User: The target is an archaeal NusB/RsmB/TIM44 domain-containing protein.

Target sequence: MNDEDLVRILTNAGLAQFGDSLLNFAYSIALTETTGRPRGTKVQDKILADAAARAGLRKRLPRRVGRGDVANSLEALLGHVWLQKMITLEEIVSCLRLESPDHSKNFSILAEVALSKLRKQS

Starting minibinder: MAIELYRKLMEALQNVLENGEEGFEEFQELVEEILKENPDDPDWRLLFFHMYNLVIKILKRRREKER

Here is the predicted structure of the unmutated complex.
Amino acid sequence: MNDEDLVRILTNAGLAQFGDSLLNFAYSIALTETTGRPRGTKVQDKILADAAARAGLRKRLPRRVGRGDVANSLEALLGHVWLQKMITLEEIVSCLRLESPDHSKNFSILAEVALSKLRKQS
Amino acid sequence: MAIELYRKLMEALQNVLENGEEGFEEFQELVEEILKENPDDPDWRLLFFHMYNLVIKILKRRREKER
């Protein structure tokens, strides 16, 4: 996959909407498994944007995007690789189960796994 | 237990991705079963809210591809 294709994925609003739902579900599952009790939650844009930046996604985006666009890029990436069956829901939840209070770190690792899946396809 | 139910929910979502509306019926039955045992639990409700949003988008995408 070339850089132009990656940028198209990262800026795709439809994929970001998919990824938003996917990541909120997967994160809720991971918290439930970690805490041992039902947890329903929504991931904050701040967490996702920081994770996207740590994984190098912000450098692939136009320089004038906002924090919401940076967060959306991670959501779009995960939406794409999941819809293409390059990553399983179990793999996503496994990345988010890590025993770290730094949730951005967990999401950045997930983004790096997703990027690795895309590189192997090319 | 909650972990088993979440694995079943993850499998149901994967089934919707692969098989569409047939997978949705299994998903609905599982959600109803959980809610019967856990009425008015806000954490389950929010988790299902995210899952239903995703399922609806999957089904919409599949219908668009079938044209």
């Amino acid at each position: 996959m070339n850089d132009e294709d990656l940028v198209r994925i990262l800026t795709n609003a439809g994929l970001a909407q998919f990824g938003d739902s996917l990541l909120n579900f997967a994160y809720s599952i991971a918290l439930t498994e970690t805490t041992g009790r039902p947890r329903g939650t929504k991931v904050q844009d701040k967490i996702l944007a920081d994770a996207a930046a740590r994984a190098g996604l912000r450098k692939r985006l136009p320089r004038r995007v906002g924090r919401g666009d940076v967060a959306n890029s991670l959501e779009a990436l995960l939406g794409h690789v999941w819809l293409q069956k390059m990553i399983t829901l179990e793999e996503i939840v496994s990345c988010l189960r890590l025993e770290s209070p730094d949730h951005s770190k967990n999401f950045s690792i997930l983004a790096e796994v997703a990027l690795s899946k895309l590189r192997k396809q090319s | 237990m909650a972990i088993e139910l979440y694995r079943k929910l993850m499998e149901a979502l994967q089934n919707v991705l692969e098989n569409g509306e047939e997978g949705f019926e299994e998903f609905q039955e599982l959600v109803e079963e959980i809610l019967k045992e856990n009425p008015d639990d806000p954490d389950w409700r929010l988790l299902f809210f995210h899952m239903y949003n995703l399922v609806i988008k999957i089904l919409k995408r599949r219908r668009e591809k079938e044209r």

Reply: The structures and binding effects described here may be plausible, but they are computed, not measured.

User: What does K57R do to the binder?

Reply: Predicted binding is about the same. Lys57, on helix 3, lies against the target's Gln17 and Phe18 and hydrogen-bonds to Ser21. Arginine keeps the nonpolar contacts without the hydrogen bond, so another long, positive side chain seems to serve. The starting design remains the template.

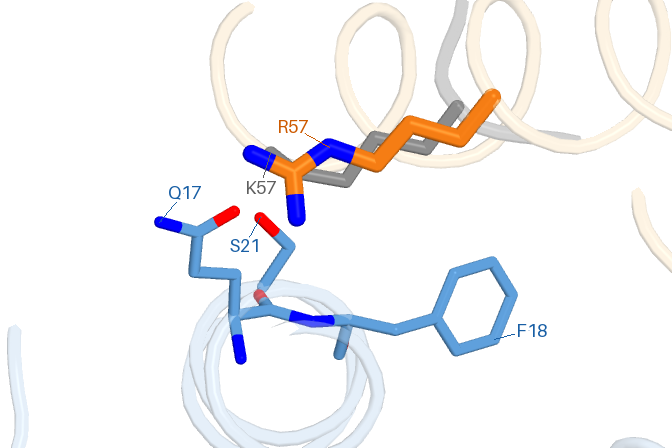
K57R beside the target's Gln17, Phe18 and Ser21, with the old side chain gray, the new one orange and target residues blue. Each close-up shows one of several predicted models, with close polar atoms joined by dashes; only those that persist from model to model count as bonds in the text.

User: And L13F, on helix 1?

Reply: This mutant is predicted to bind much more tightly. Leu13 touches the target's Phe25 and Trp82, whereas phenylalanine meets Phe25 and Leu89. The larger ring probably fills this hydrophobic patch better. Nearby, the binder's Met10 trades the target's Leu89 for Ile29. L13F enters the template.

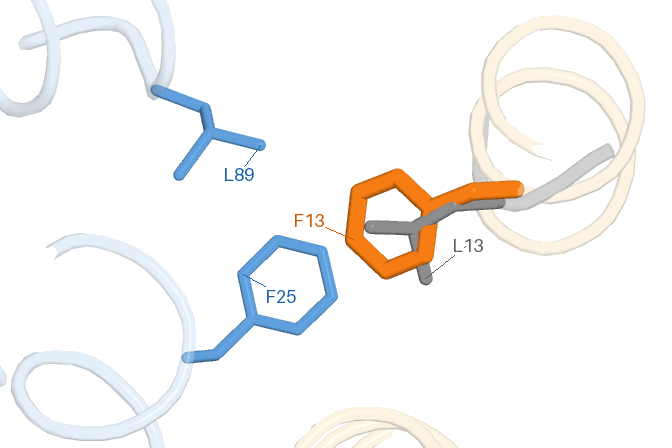
L13F near the target's Phe25 and Leu89, with the old binder overlaid on the new pose.

User: What about L47F?

Reply: It is predicted to bind more tightly, and the mutation joins L13F in the template. Leu47, on helix 3, contacts the target's Ser28, Pro38 and Arg39. Phenylalanine gives up Pro38 but reaches Phe25 and Ile29, which suggests that the ring bridges the target's loop and hydrophobic helix face more effectively.

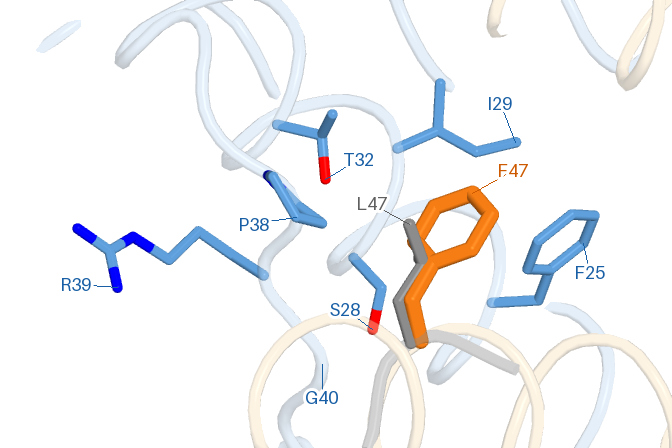
L47F among the target's Phe25, Ser28, Ile29, Pro38 and Arg39.

User: How does M51V compare?

Reply: Much weaker binding is predicted, so Met51 stays. Both residues touch the target's Phe25 from helix 3, but in the mutant the binder's Phe47 loses the target's Arg39, and His50 loses Gly40. Valine is short and branches next to the backbone, so it may fit poorly where flexible methionine can adapt.

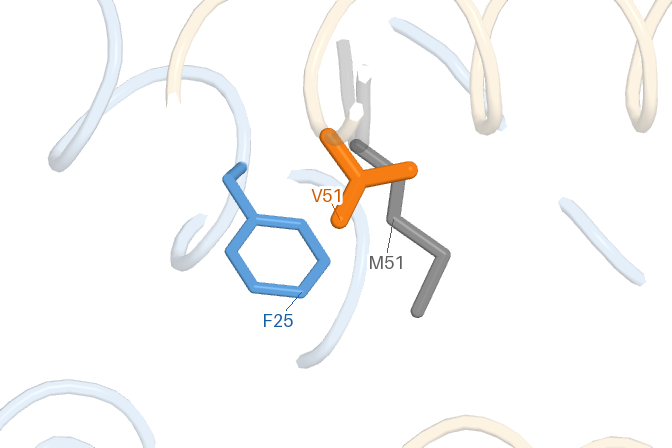
M51V next to the target's Phe25.

User: What happens with K57L?

Reply: The mutant is predicted to bind far more weakly than the template. Leucine still meets the target's Gln17 and Phe18 but loses Ser21 entirely. Arginine was tolerated without the Ser21 hydrogen bond, so the likelier cause is the loss of length or positive charge. Lys57 is kept.

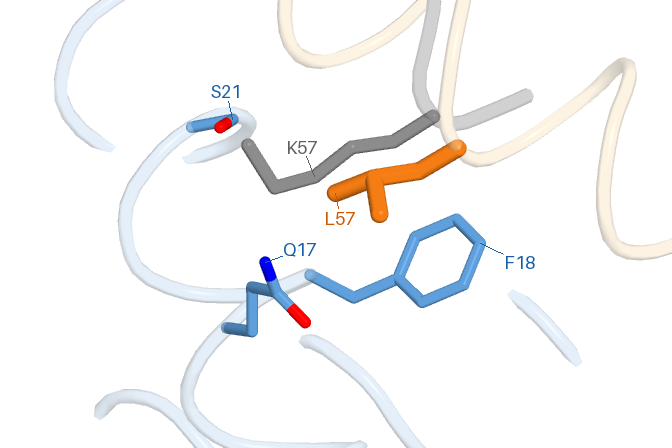
K57L with the target's Gln17, Phe18 and Ser21.

User: And M51I?

Reply: Here the prediction is for much weaker binding, and the mutation is dropped. Isoleucine touches the target's Phe25 as methionine does, while the binder's Met1 leaves the target's Thr32, Gly36 and Pro38. Isoleucine shares valine's branching near the backbone, so shape may matter here beyond hydrophobicity.

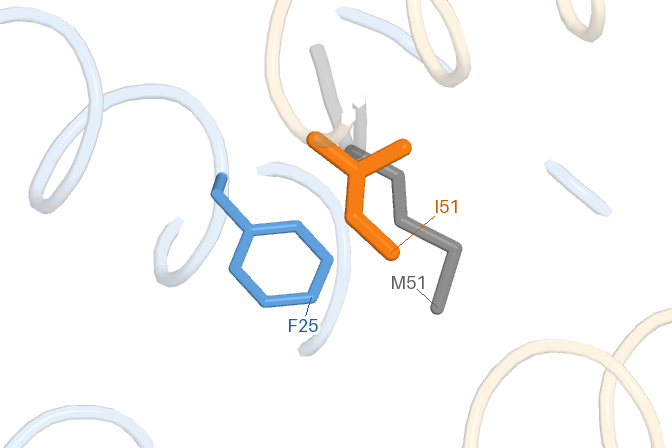
M51I beside the target's Phe25.

User: What does H50S change?

Reply: It is predicted to bind more weakly. His50, on helix 3, contacts the target's Asn24, Phe25, Gly40, Thr41 and Lys42, and hydrogen-bonds to the Thr41 backbone. Serine retains only Phe25. Although polar, it appears too short to reach the loop, and the template keeps histidine.

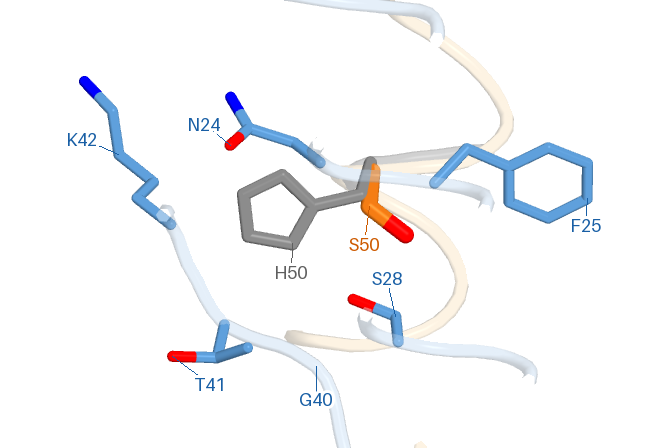
H50S with the target's Asn24, Phe25, Gly40, Thr41 and Lys42.

User: How about W44K?

Reply: Predicted binding weakens, so Trp44 stays on helix 3. Both side chains reach the target's Pro38, but a flexible lysine lacks the flat aromatic face that stacks well against proline. The binder's Met1 also loses the target's Thr32 and Gly36.

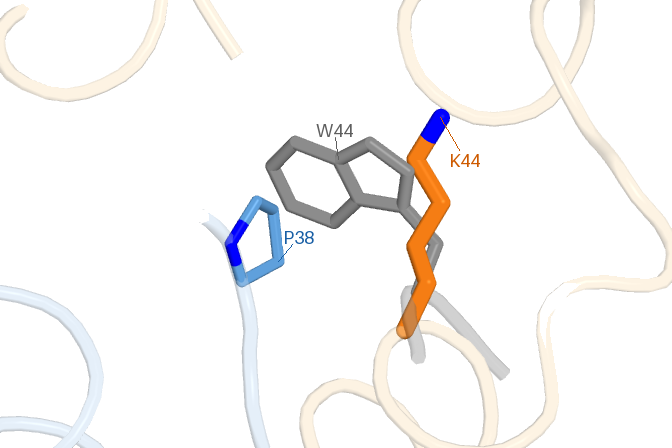
W44K next to the target's Pro38.

User: What is the effect of L17K?

Reply: This mutant is expected to bind much more weakly and is set aside. Leu17, on helix 1, rests against the target's Trp82, and so does lysine, so the contacts alone don't explain the drop. One possibility is the cost of partly burying a charge in hydrophobic surroundings.

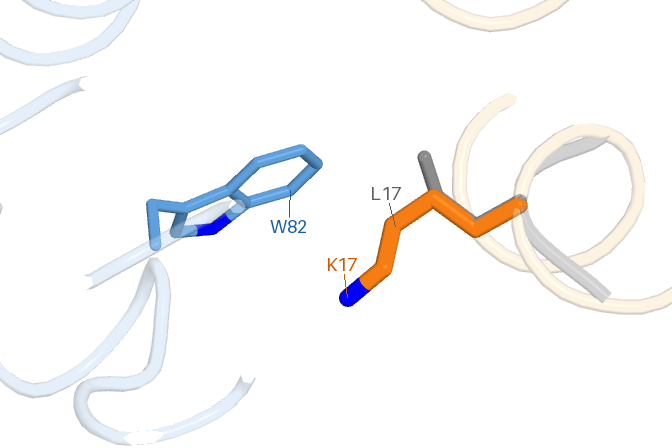
L17K beside the target's Trp82.

User: And L54V?

Reply: Little change in binding is predicted. Leu54, on helix 3, sits among the target's Phe18, Ser21, Leu22 and Phe25, while the shorter valine reaches only Ser21 and Phe25. A smaller hydrophobic residue apparently suffices, but with no gain the template retains leucine.

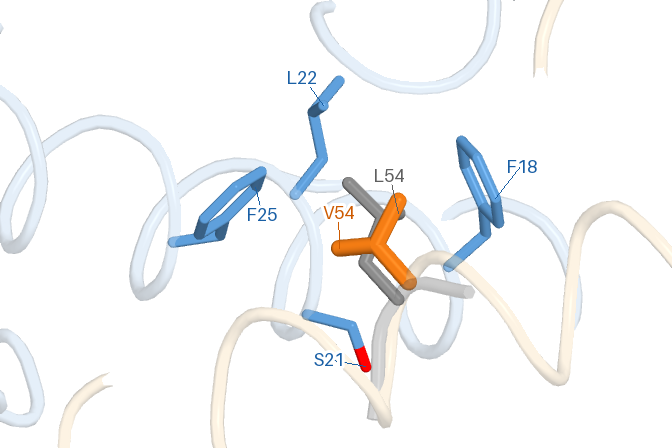
L54V among the target's Phe18, Ser21, Leu22 and Phe25.

User: What does Y6W do?

Reply: The mutant is predicted to bind more tightly. Tyr6, on helix 1, touches the target's Thr32 and Glu33 and hydrogen-bonds to Glu33. Tryptophan preserves all of this and adds Ile29, probably because its larger ring system covers more nonpolar surface while still offering a hydrogen-bond donor. The template now carries Y6W/L13F/L47F.

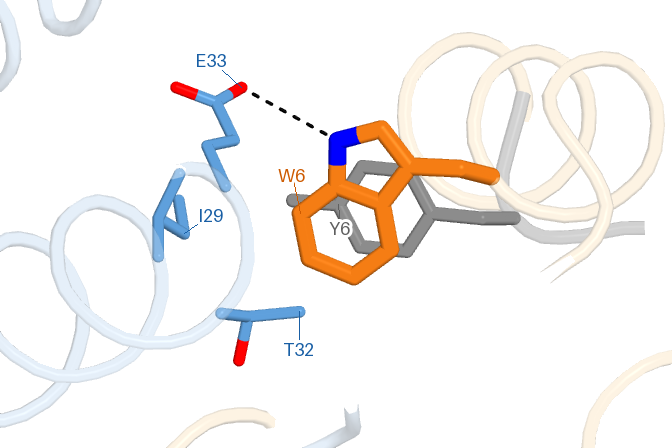
Y6W with the target's Ile29, Thr32 and Glu33.

User: How does I58A fare?

Reply: It is predicted to bind far more weakly, so Ile58 is retained. From helix 3, isoleucine nestles against the target's Phe18 and Trp82. Alanine makes no consistent contact with the target, likely leaving a gap beside those rings, and the binder's Arg61 loses Phe18 too.

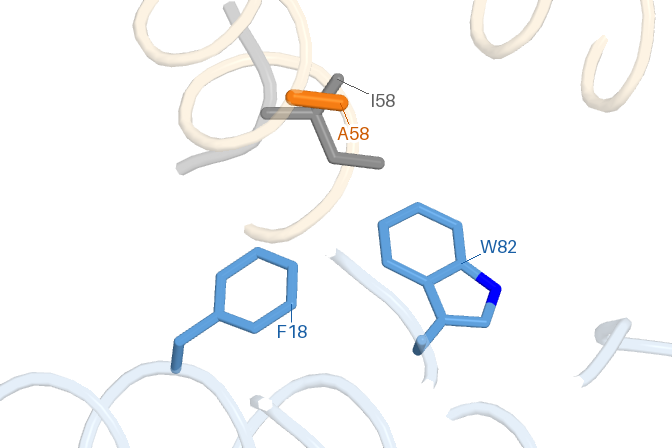
I58A near the target's Phe18 and Trp82.

User: What about M51V on the current template?

Reply: Much weaker binding is again predicted. Met51 contacts the target's Phe25, but the mutant yields no reliable bound arrangement, so its contacts cannot be interpreted. The result agrees with the earlier valine and isoleucine mutants, and methionine stays.

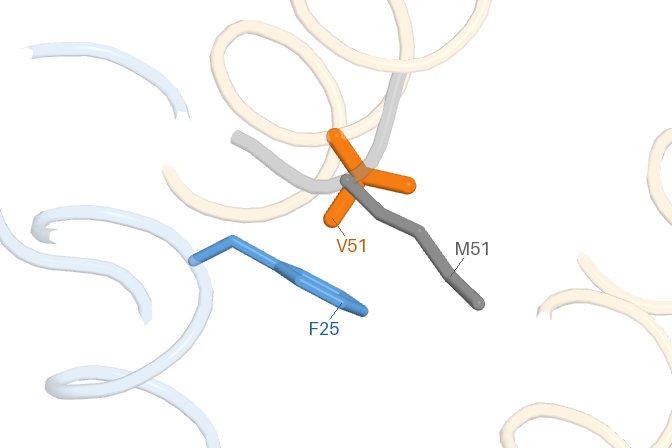
M51V and the target's Phe25.

User: And W44L?

Reply: This one is predicted to bind much more weakly and is not carried forward. Leucine still touches the target's Pro38, but the binder's Met1 loses Thr32, Arg37 and its backbone hydrogen bond to Gly36 on the target. Tryptophan's bulk may help seat the binder's N-terminus against this loop.

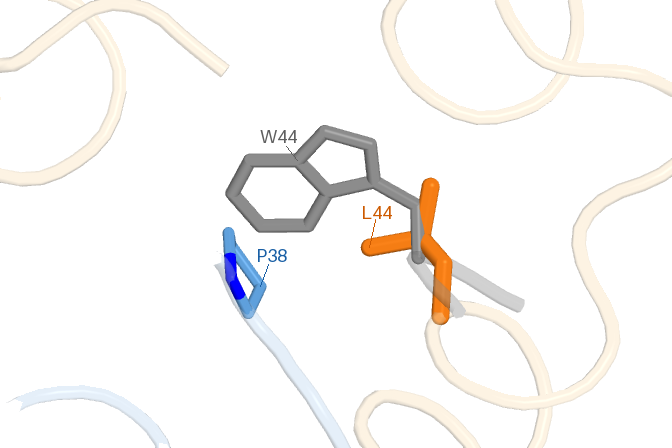
W44L beside the target's Pro38.

User: What happens with L46I?

Reply: Binding is predicted to stay about level. Either residue touches the target's Gly40 from helix 3, and this modest loop contact seems indifferent to where the side chain branches. The template keeps Leu46.

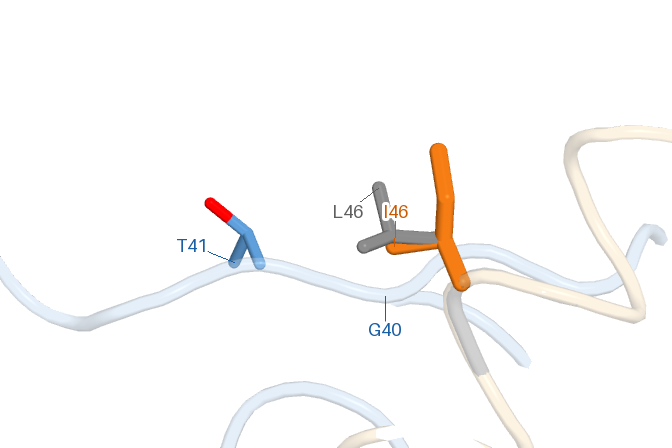
L46I near the target's Gly40 and Thr41.

User: How about R61I?

Reply: The predicted affinity is essentially unchanged, and Arg61 stays. Both residues contact the target's Phe18 and Leu83 from helix 3. That suggests arginine contributes through the nonpolar part of its side chain, with little need for its charge.

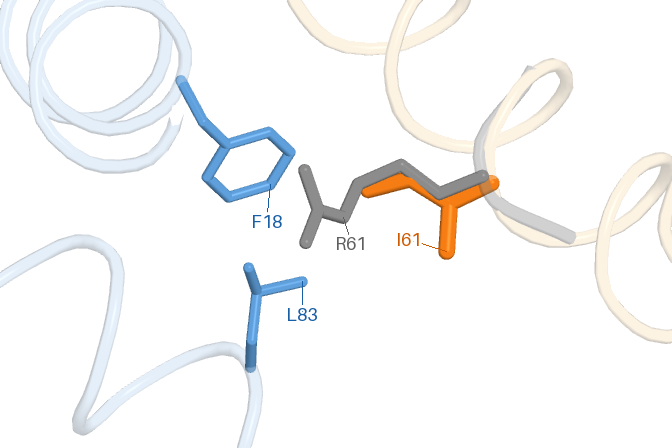
R61I with the target's Phe18 and Leu83.

User: What does W44V do?

Reply: It is predicted to bind far more weakly, so the template is unchanged. Valine keeps the contact with the target's Pro38, but the binder's Met1 again comes away from the target's Thr32, Gly36 and Arg37. A new salt bridge from the binder's Asp41 to the target's Arg37 evidently fails to compensate. As with lysine and leucine, the missing aromatic surface is a plausible cause.

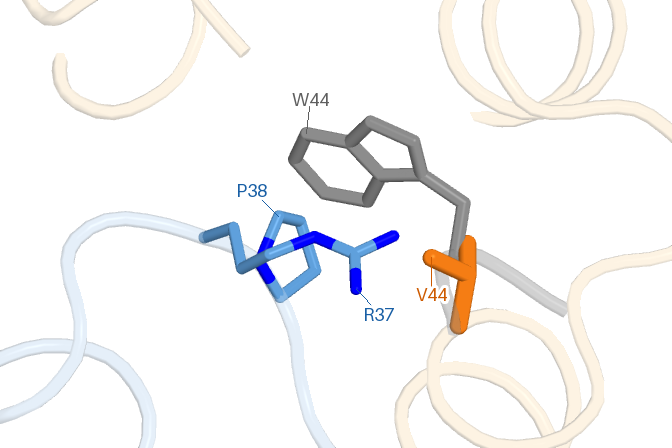
W44V beside the target's Arg37 and Pro38.

User: And F47Y?

Reply: The prediction is for much weaker binding, and Phe47 is kept. Tyrosine holds on to the target's Phe25, Ser28 and Ile29 but loses Arg39, while the binder's Met1 slips from the target's Thr32, Gly36 and Arg37. The added hydroxyl may crowd the site or be buried without a partner.

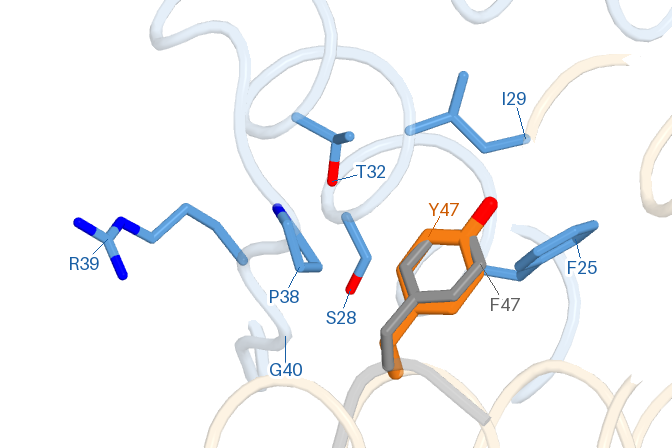
F47Y among the target's Phe25, Ser28, Ile29 and Arg39.

User: What about I58V?

Reply: This mutant is predicted to bind about as tightly as the template, which keeps Ile58. Valine, like isoleucine, touches the target's Phe18 and Trp82. Unlike alanine, it seems large enough to fill the space between them.

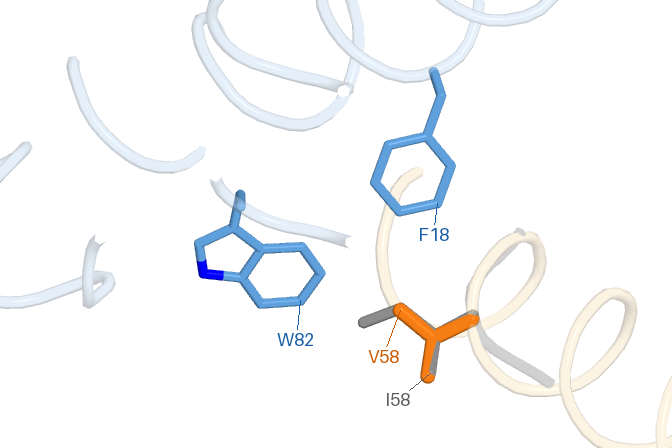
I58V next to the target's Phe18 and Trp82.

User: Which design is best overall?

Reply: The Y6W/L13F/L47F mutant, which is predicted to bind much more tightly than the starting design and has a confidently modelled interface.

Its sequence is: MAIELWRKLMEAFQNVLENGEEGFEEFQELVEEILKENPDDPDWRLFFFHMYNLVIKILKRRREKER

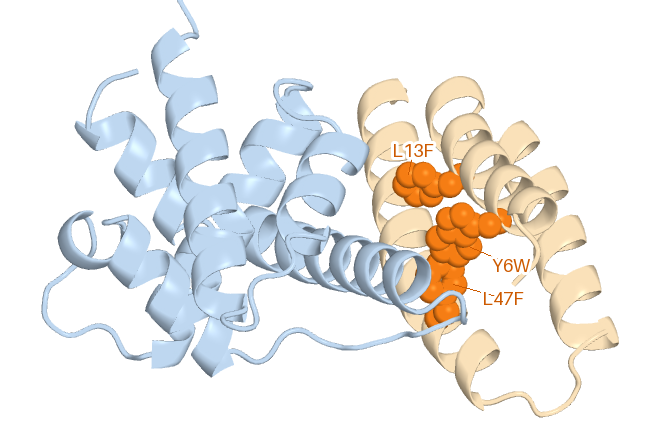
The final complex, with the target pale blue, the binder pale orange and side chains that differ from the start as orange spheres.

User: What does this target want from a binder?

Reply: The predictions favor large aromatic side chains around the target's Phe25 and Ile29. The binder's Phe13 spans Phe25 and Leu89, Phe47 links Phe25 and Ile29 to the loop at Arg39, and Trp6 covers Ile29 while hydrogen-bonding to Glu33. Beside Phe25, flexible methionine is preferred at binder position 51.

Along the target's loop, they favor Trp44 against Pro38 and His50 reaching the Thr41 backbone. Around the target's Phe18 and Trp82, they favor leucine at binder position 17, a hydrophobic residue such as valine or isoleucine at 58, and a long, positive side chain at 57. Binder positions 46, 54 and 61 are more forgiving, each accepting the hydrophobic substitution tried.

The changes they disfavor in the binder are lysine at 17, lysine, leucine or valine at 44, tyrosine at 47, serine at 50, valine or isoleucine at 51, leucine at 57 and alanine at 58.